Target: DUF2093 domain-containing protein from Alphaproteobacteria

Target sequence: MNDTPILHGQAAELIYDDGQFHVRTAGTHVLCAVTGRPISLTELKYWSVERQEPYATAAIGLKRMQELSAARKREG

Starting nanobody (VHH), numbered sequentially along the chain: EVQLVESGGGLVQTGDSLRLSCAASGSISSFSAMAWFRQAPGKQRELVARVISDGTTYYADFAKVRFTISRDTAKQTVYLQMSSLRPEDTAVYYCAVYQYSRYYWGQGTQVTVSS

Modelled complex:
Amino acid sequence: MNDTPILHGQAAELIYDDGQFHVRTAGTHVLCAVTGRPISLTELKYWSVERQEPYATAAIGLKRMQELSAARKREG
Amino acid sequence: EVQLVESGGGLVQTGDSLRLSCAASGSISSFSAMAWFRQAPGKQRELVARVISDGTTYYADFAKVRFTISRDTAKQTVYLQMSSLRPEDTAVYYCAVYQYSRYYWGQGTQVTVSS
């Protein structure tokens, strides 16, 4: 329904917190940190506060966290 | 760190075509998105086209018909094929790559379209 092209605006800069995000720099969207998929600010539901990373889905976020844990062990 | 090398810009006439290229190199082996932006004098930088990790492409309205973004994943290179160029396409065109909430930017290449 709300299929507005987000290609017209700059990406927003957000600060992610528990349960909410705050707009630092105005924009129409953010990009999924993993897939690059644009996510409108009204559709954004998943993010890591620690990494300040938004995600398109919860599954993508979970996989990202698992990969970071594995990378730390390999570098150890 | 990531290094971006842009090429293909120049001075052309209305109606001409140009192909811009951007090769990415450095410590990041894959990117979640690659994109072209442009900035005309006195205007804000604006997206032209983006291709993301699954190959999906996004275009600004002005670019939908006349421009095509593509990538060569093996070479970490993104292209912008521009056709039917108009004087309003005159701008500095920037390559950008995106990984983990961070953009890396090229230096820009000038495209000038004479009437």
């Amino acid at each position: 329904m709300n299929d507005t092209p987000i290609l017209h605006g700059q990406a927003a800069e957000l600060i992610y917190d528990d349960g909410q995000f705050h707009v630092r720099t105005a924009g129409t969207h953010v990009l999924c940190a993993v897939t690059g998929r644009p996510i409108s600010l009204t559709e954004l539901k998943y993010w890591s506060v620690e990494r300040q990373e938004p995600y398109a889905t919860a599954a993508i976020g979970l996989k990202r966290m698992q990969e970071l844990s594995a990378a730390r062990k390999r570098e150890g | 760190e990531v290094q971006l090398v842009e090429s293909g810009g120049g001075l052309v006439q209305t109606g001409d075509s140009l192909r811009l290229s951007c090769a990415a190199s450095g410590s990041i082996s894959s990117f979640s998105a690659m994109a072209w932006f442009r900035q005309a004098p006195g205007k804000q930088r604006e997206l032209v086209a983006r291709v993301i990790s699954d190959g999906t492409t996004y275009y600004a309205d002005f670019a939908k018909v006349r421009f095509t973004i593509s990538r060569d994943t093996a070479k970490q290179t993104v292209y912008l094929q521009m056709s039917s160029l108009r004087p309003e396409d005159t701008a500095v065109y920037y390559c950008a790559v995106y990984q983990y909430s961070r953009y890396y930017w090229g230096q820009g290449t000038q495209v000038t379209v004479s009437s």

All structures here, and every judgment that a swap strengthened, weakened or preserved binding, were computed rather than measured.

## Variant 1: position 99

Swapping the binder's glutamine 99 to leucine left predicted affinity about the same, so the starting design remained the baseline. Gln99, in CDR3, had only grazed target Ala33, and leucine found no steady partner, suggesting that neither side chain contributed much.

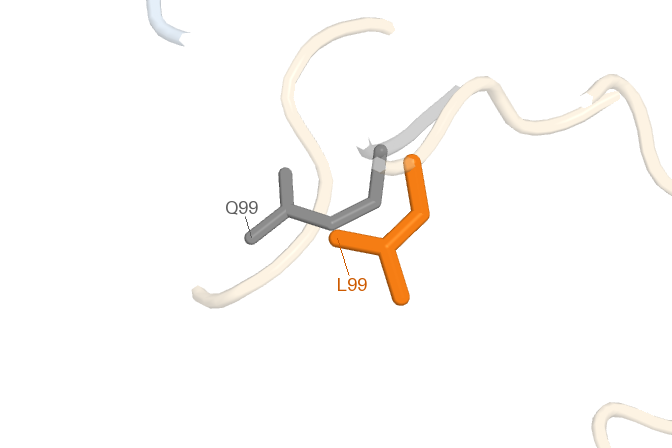
Glutamine 99 to leucine, with the old side chain gray and the new one orange; target residues, blue in close-ups, are too distant to appear here. Here and below, any dashes link polar atoms that lie close in one sampled model; the description keeps to bonds found in a majority of the models.

## Variant 2: positions 53, 98 and 99

Serine 53 to proline, tyrosine 98 to serine and glutamine 99 to arginine together underperformed in silico. In CDR2, Ser53 had hydrogen-bonded to the backbone of target Thr35, while Tyr98 in CDR3 lay against target Leu31 and bonded to its backbone. The variant could not be placed reliably. Proline lacks an amide hydrogen and may have disrupted the Thr35 pairing, though its effect was not isolated.

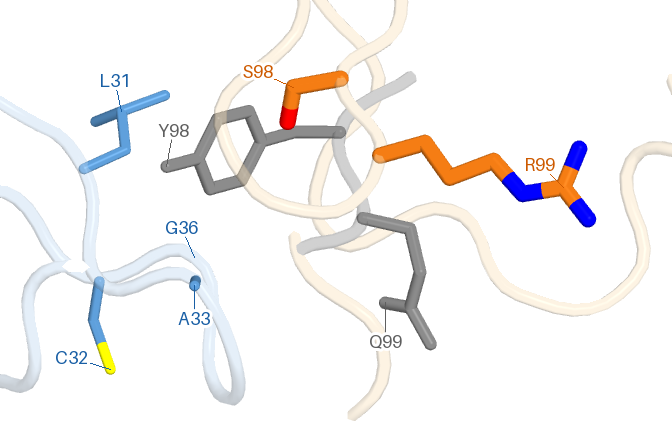
Tyrosine 98 to serine and glutamine 99 to arginine, with target Leu31, Cys32, Ala33 and Gly36.

## Variant 3: positions 32, 52 and 103

With serine 32 to alanine, isoleucine 52 to asparagine and tyrosine 103 to phenylalanine, predicted affinity fell. Ser32 in CDR1 had rested on target Thr35, Ile52 in CDR2 had covered target Gly36 and Arg37, and Tyr103 in CDR3 had brushed target Leu31. No dependable pose emerged. Losing nonpolar packing at position 52 was one plausible cause.

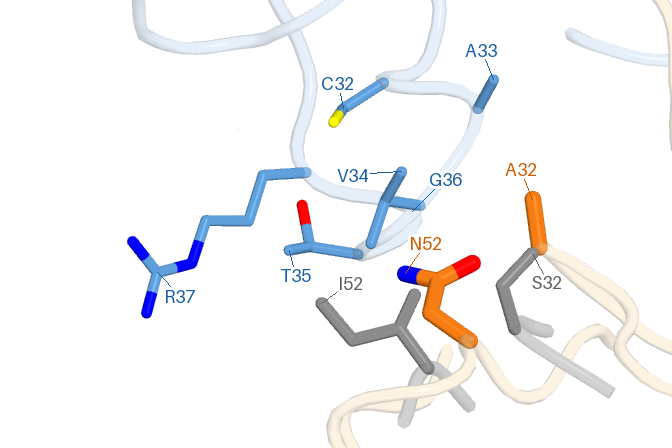
Serine 32 to alanine and isoleucine 52 to asparagine, beside target Cys32 through Arg37.

## Variant 4: positions 52, 98 and 101

Combining isoleucine 52 to threonine, tyrosine 98 to phenylalanine and serine 101 to tyrosine had a negative predicted effect. The swaps shortened the side chain over target Gly36 and Arg37, removed the hydroxyl near target Leu31, and added bulk where Ser101 of CDR3 had skimmed target Ala33, Gln52, Glu53 and Pro54. The new contacts were uncertain, and no single swap could be blamed.

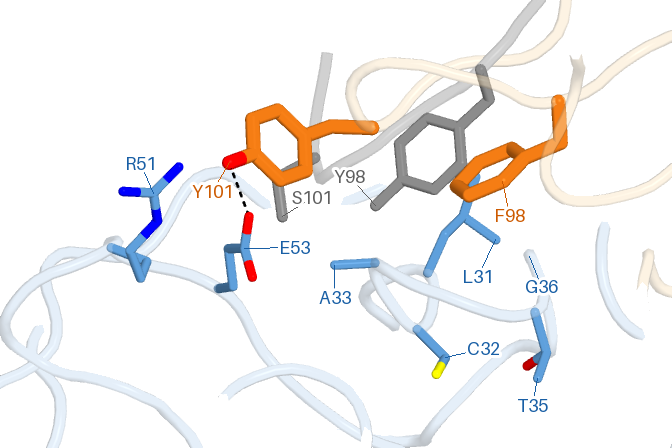
Tyrosine 98 to phenylalanine and serine 101 to tyrosine, with target residues including Leu31, Ala33 and Glu53.

## Variant 5: position 58

Changing tyrosine 58 to isoleucine lowered predicted affinity. This CDR2 tyrosine had packed against target Leu7 and Pro38. Aromatic rings often stack well on proline, so a branched side chain may have been a poor substitute, although there was no trustworthy pose to confirm it.

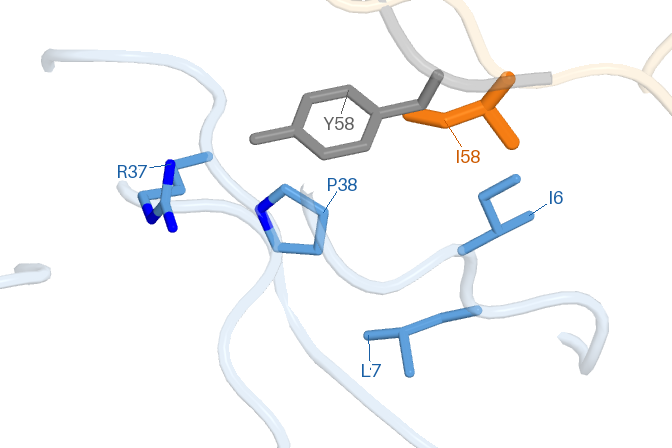
Tyrosine 58 to isoleucine, near target Ile6, Leu7, Arg37 and Pro38.

## Variant 6: position 32

Serine 32 to glutamine underperformed the baseline in silico. The small serine had fitted against target Thr35, whereas glutamine's placement was unresolved. The longer side chain probably needed more room than this target loop offered.

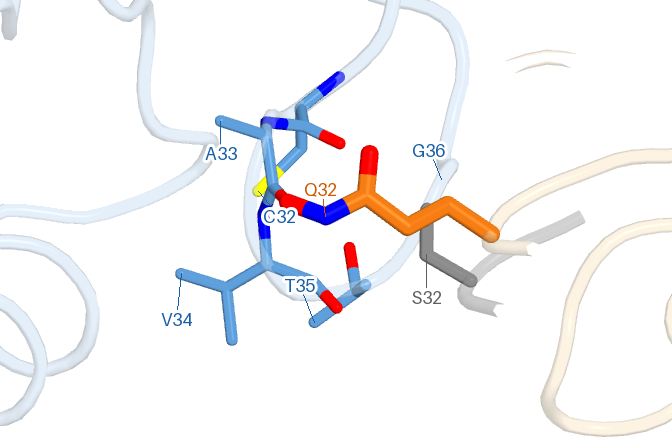
Serine 32 to glutamine, beside target Cys32 through Gly36.

## Variant 7: position 52

For isoleucine 52 to phenylalanine, the predicted effect was negative. Isoleucine's packing over target Gly36 and Arg37 gave way to an ill-defined complex. Both side chains are hydrophobic, which suggested that size or shape mattered here.

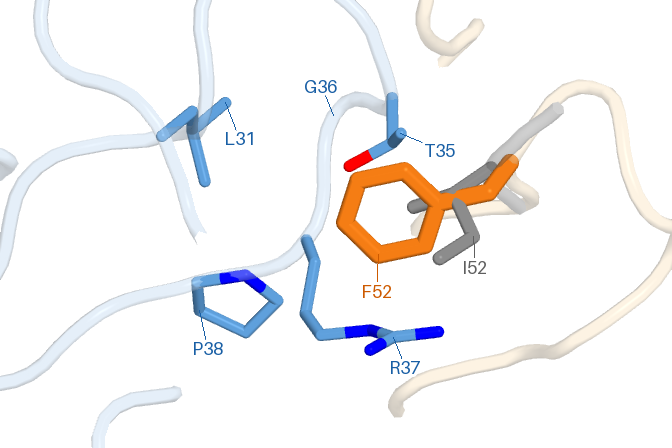
Isoleucine 52 to phenylalanine, overlaid on the baseline pose with target Leu31 and Thr35 through Pro38.

## Variant 8: position 53

Serine 53 to threonine made little difference to predicted affinity and was not kept. Threonine retained a hydrogen bond to the backbone of target Thr35 and packed against that residue, but the backbone-to-backbone bond disappeared. The added packing may have offset the loss.

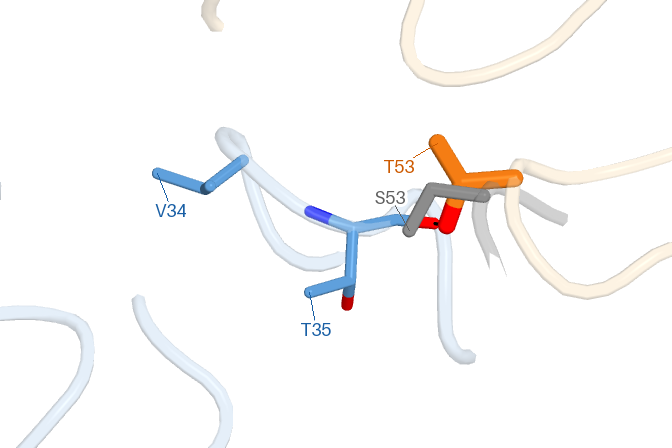
Serine 53 to threonine, next to target Val34 and Thr35.

## Variant 9: position 98

On its own, tyrosine 98 to phenylalanine was roughly neutral in silico, and the baseline stood. The ring still lay against target Leu31, but the hydrogen bond went with the hydroxyl, while binder Tyr100 gained packing against target Ala33. The bond seemed either dispensable or compensated for.

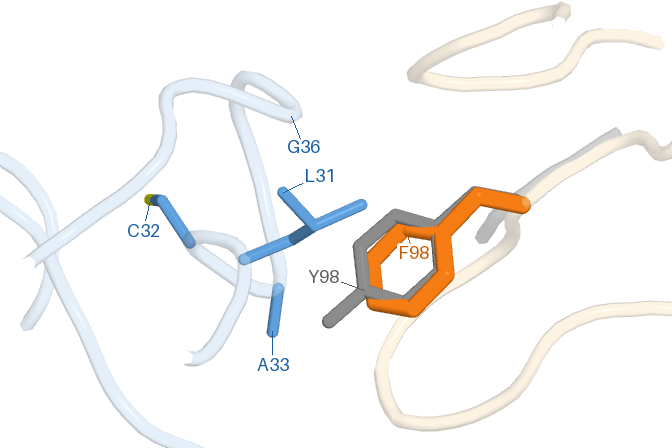
Tyrosine 98 to phenylalanine, with target Leu31, Cys32, Ala33 and Gly36.

## Variant 10: positions 52, 53 and 101

Isoleucine 52 to glutamate, serine 53 to phenylalanine and serine 101 to valine jointly gave lower predicted affinity. No convincing binding arrangement was found. A charge over target Gly36 and Arg37, or a bulky ring beside target Thr35, could have spoiled the CDR2 fit. Valine's effect near target Gln52 through Pro54 could not be separated from theirs.

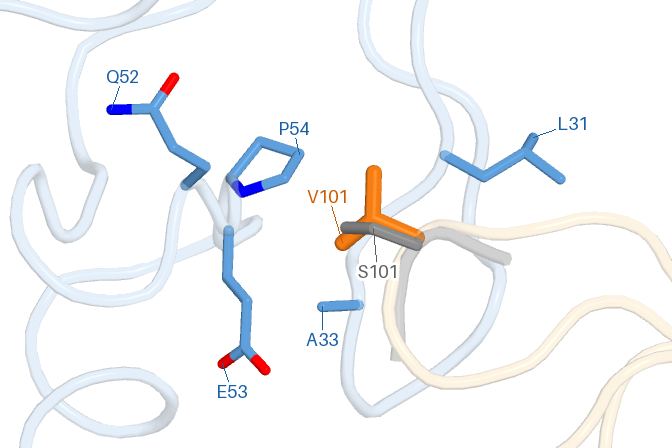
Serine 101 to valine, overlaid on the baseline pose with target Leu31, Ala33 and Gln52 through Pro54.

## Variant 11: position 100

After the swap of tyrosine 100 to isoleucine, predicted affinity fell. Tyr100 in CDR3 had paired its backbone with that of target Ala33 and leaned on Arg64 in a target helix. The variant's pose was uncertain, but isoleucine plausibly missed the favorable contact that an aromatic face can make with arginine.

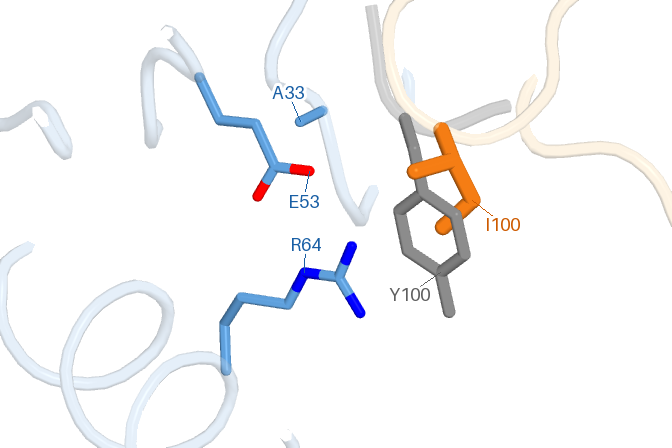
Tyrosine 100 to isoleucine, near target Ala33, Glu53 and Arg64.

## Variant 12: positions 32, 52 and 103

A variant carrying serine 32 to alanine, isoleucine 52 to threonine and tyrosine 103 to aspartate underperformed in silico. It altered the side chains facing target Thr35 through Arg37 and put a charge where tyrosine had lightly touched target Leu31. Without a credible pose, the contacts could not show which change mattered.

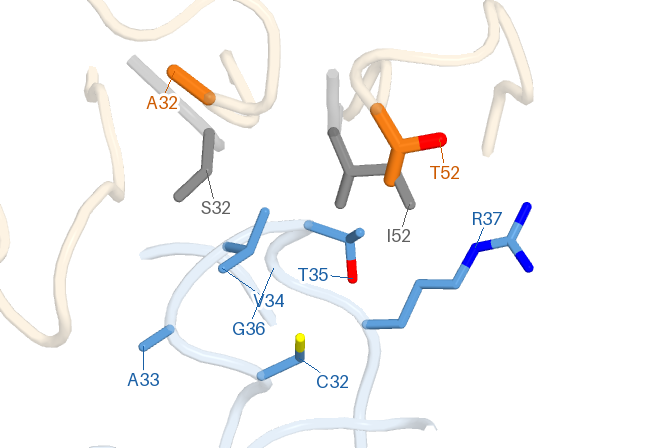
Isoleucine 52 to threonine and serine 32 to alanine, along target Cys32 through Arg37.

## Variant 13: position 52

With isoleucine 52 to threonine alone, predicted affinity was lower. Threonine is branched like isoleucine but smaller and more polar, so it probably covered target Gly36 and Arg37 less well, though its contacts remained undetermined. This swap may therefore have contributed to the losses in variants 4 and 12.

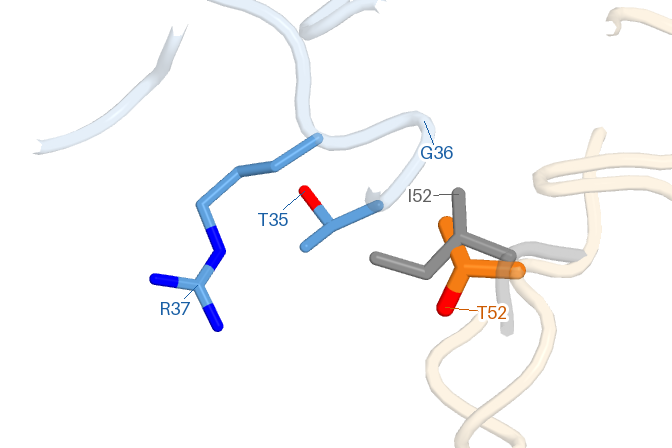
Isoleucine 52 to threonine, overlaid on the baseline pose with target Thr35, Gly36 and Arg37.

## Variant 14: position 98

Tyrosine 98 to isoleucine outperformed the starting design in silico and became the baseline. Tyrosine's hydrogen bond and packing with target Leu31 were both lost, and isoleucine formed no consistent contact in their place. The contacts did not explain the gain.

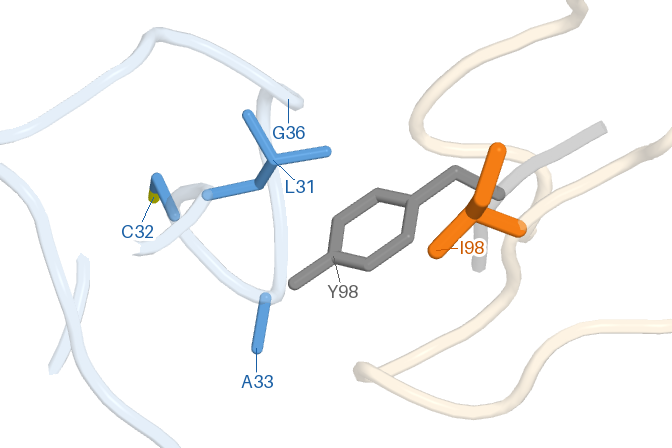
Tyrosine 98 to isoleucine, with target Leu31, Cys32, Ala33 and Gly36.

## Variant 15: positions 50, 58 and 100

When arginine 50 to glycine, tyrosine 58 to tryptophan and tyrosine 100 to tryptophan were added to the Ile98 baseline, predicted affinity fell sharply. Arg50 in CDR2 had rested on target Leu31, Tyr58 on target Leu7 and Pro38, and Tyr100 had engaged target Ala33 and Arg64. The complex could no longer be modelled with confidence. Removing one packing side chain while enlarging two others may have disturbed much of the interface.

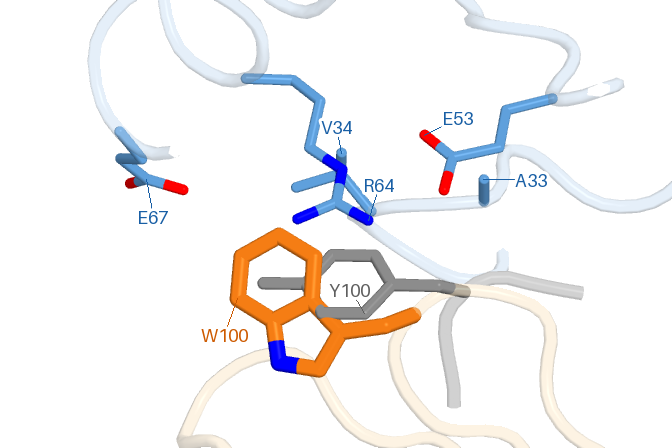
Tyrosine 100 to tryptophan, overlaid on the baseline pose with target residues including Ala33, Glu53 and Arg64.

## Variant 16: positions 32, 98 and 101

When serine 32 to alanine, isoleucine 98 to tyrosine and serine 101 to asparagine were combined, predicted affinity rose sharply, making this the baseline. The pose shifted. Ser32 had only skimmed target Cys32 through Gly36 in the Ile98 design, whereas Ala32 settled against target Val34 and Thr35, whose methyl groups offer nonpolar surface. The restored Tyr98 bonded to the backbone of target Leu31 and packed against both Leu31 and Ala33.

Asn101 replaced serine's glancing contacts with a hydrogen bond to the backbone of target Gln52 and packing against target Glu53 and Pro54, plausibly because its amide reached farther. No swap could be credited alone.

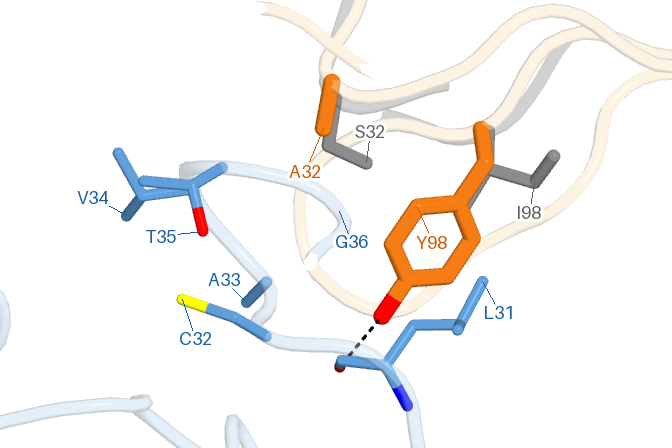
Serine 32 to alanine and isoleucine 98 to tyrosine, along target Leu31 through Gly36.

## Variant 17: position 101

The predicted effect of asparagine 101 to phenylalanine was strongly negative, so Asn101 stayed. Phenylalanine's side chain could not hydrogen-bond to target Gln52 and may have crowded target Glu53 and Pro54. No reliable pose was available to distinguish these explanations.

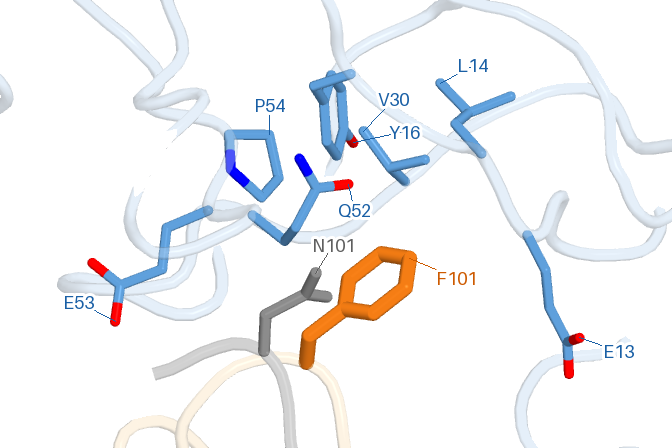
Asparagine 101 to phenylalanine, with target residues including Tyr16, Gln52, Glu53 and Pro54.

## The resulting design

Variant 16 was the best overall, with far higher predicted affinity than the start and an interface modelled with moderate confidence. Because position 98 returned to tyrosine, its only net swaps were serine 32 to alanine and serine 101 to asparagine.

Final sequence: EVQLVESGGGLVQTGDSLRLSCAASGSISSFAAMAWFRQAPGKQRELVARVISDGTTYYADFAKVRFTISRDTAKQTVYLQMSSLRPEDTAVYYCAVYQYNRYYWGQGTQVTVSS

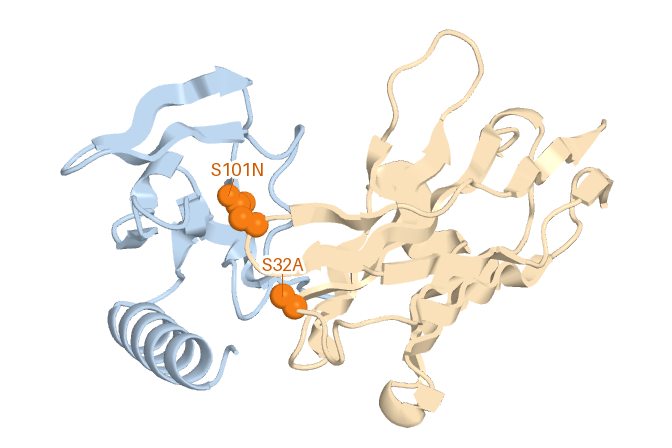
The whole final complex, with the target pale blue, the binder pale orange, and binder side chains Ala32 and Asn101 as orange spheres.

## What this target wanted from a binder

The predictions favored a binder that followed the target's Leu31 to Pro38 stretch closely and hydrogen-bonded to its backbone. In CDR1, that meant a small residue at position 32, with alanine in the best design and glutamine disfavored. In CDR2, it meant Ile52 over target Gly36 and Arg37, serine or threonine at 53 beside target Thr35, and Tyr58 against target Pro38. Binder Arg50 packed against target Leu31 but was never changed alone.

In CDR3, the predictions favored Tyr100 spanning target Ala33 and Arg64, and a compact hydrogen-bonding side chain, Asn101, reaching target Gln52. Position 98 was more tolerant: tyrosine served in the best design, but in the starting background phenylalanine matched it and isoleucine outperformed it in silico. Position 99 appeared to contribute little.

The predictions argued against replacing Tyr58 or Tyr100 with isoleucine and against an aromatic ring at 101. They most consistently disfavored changing Ile52, since every variant that did so had lower predicted affinity.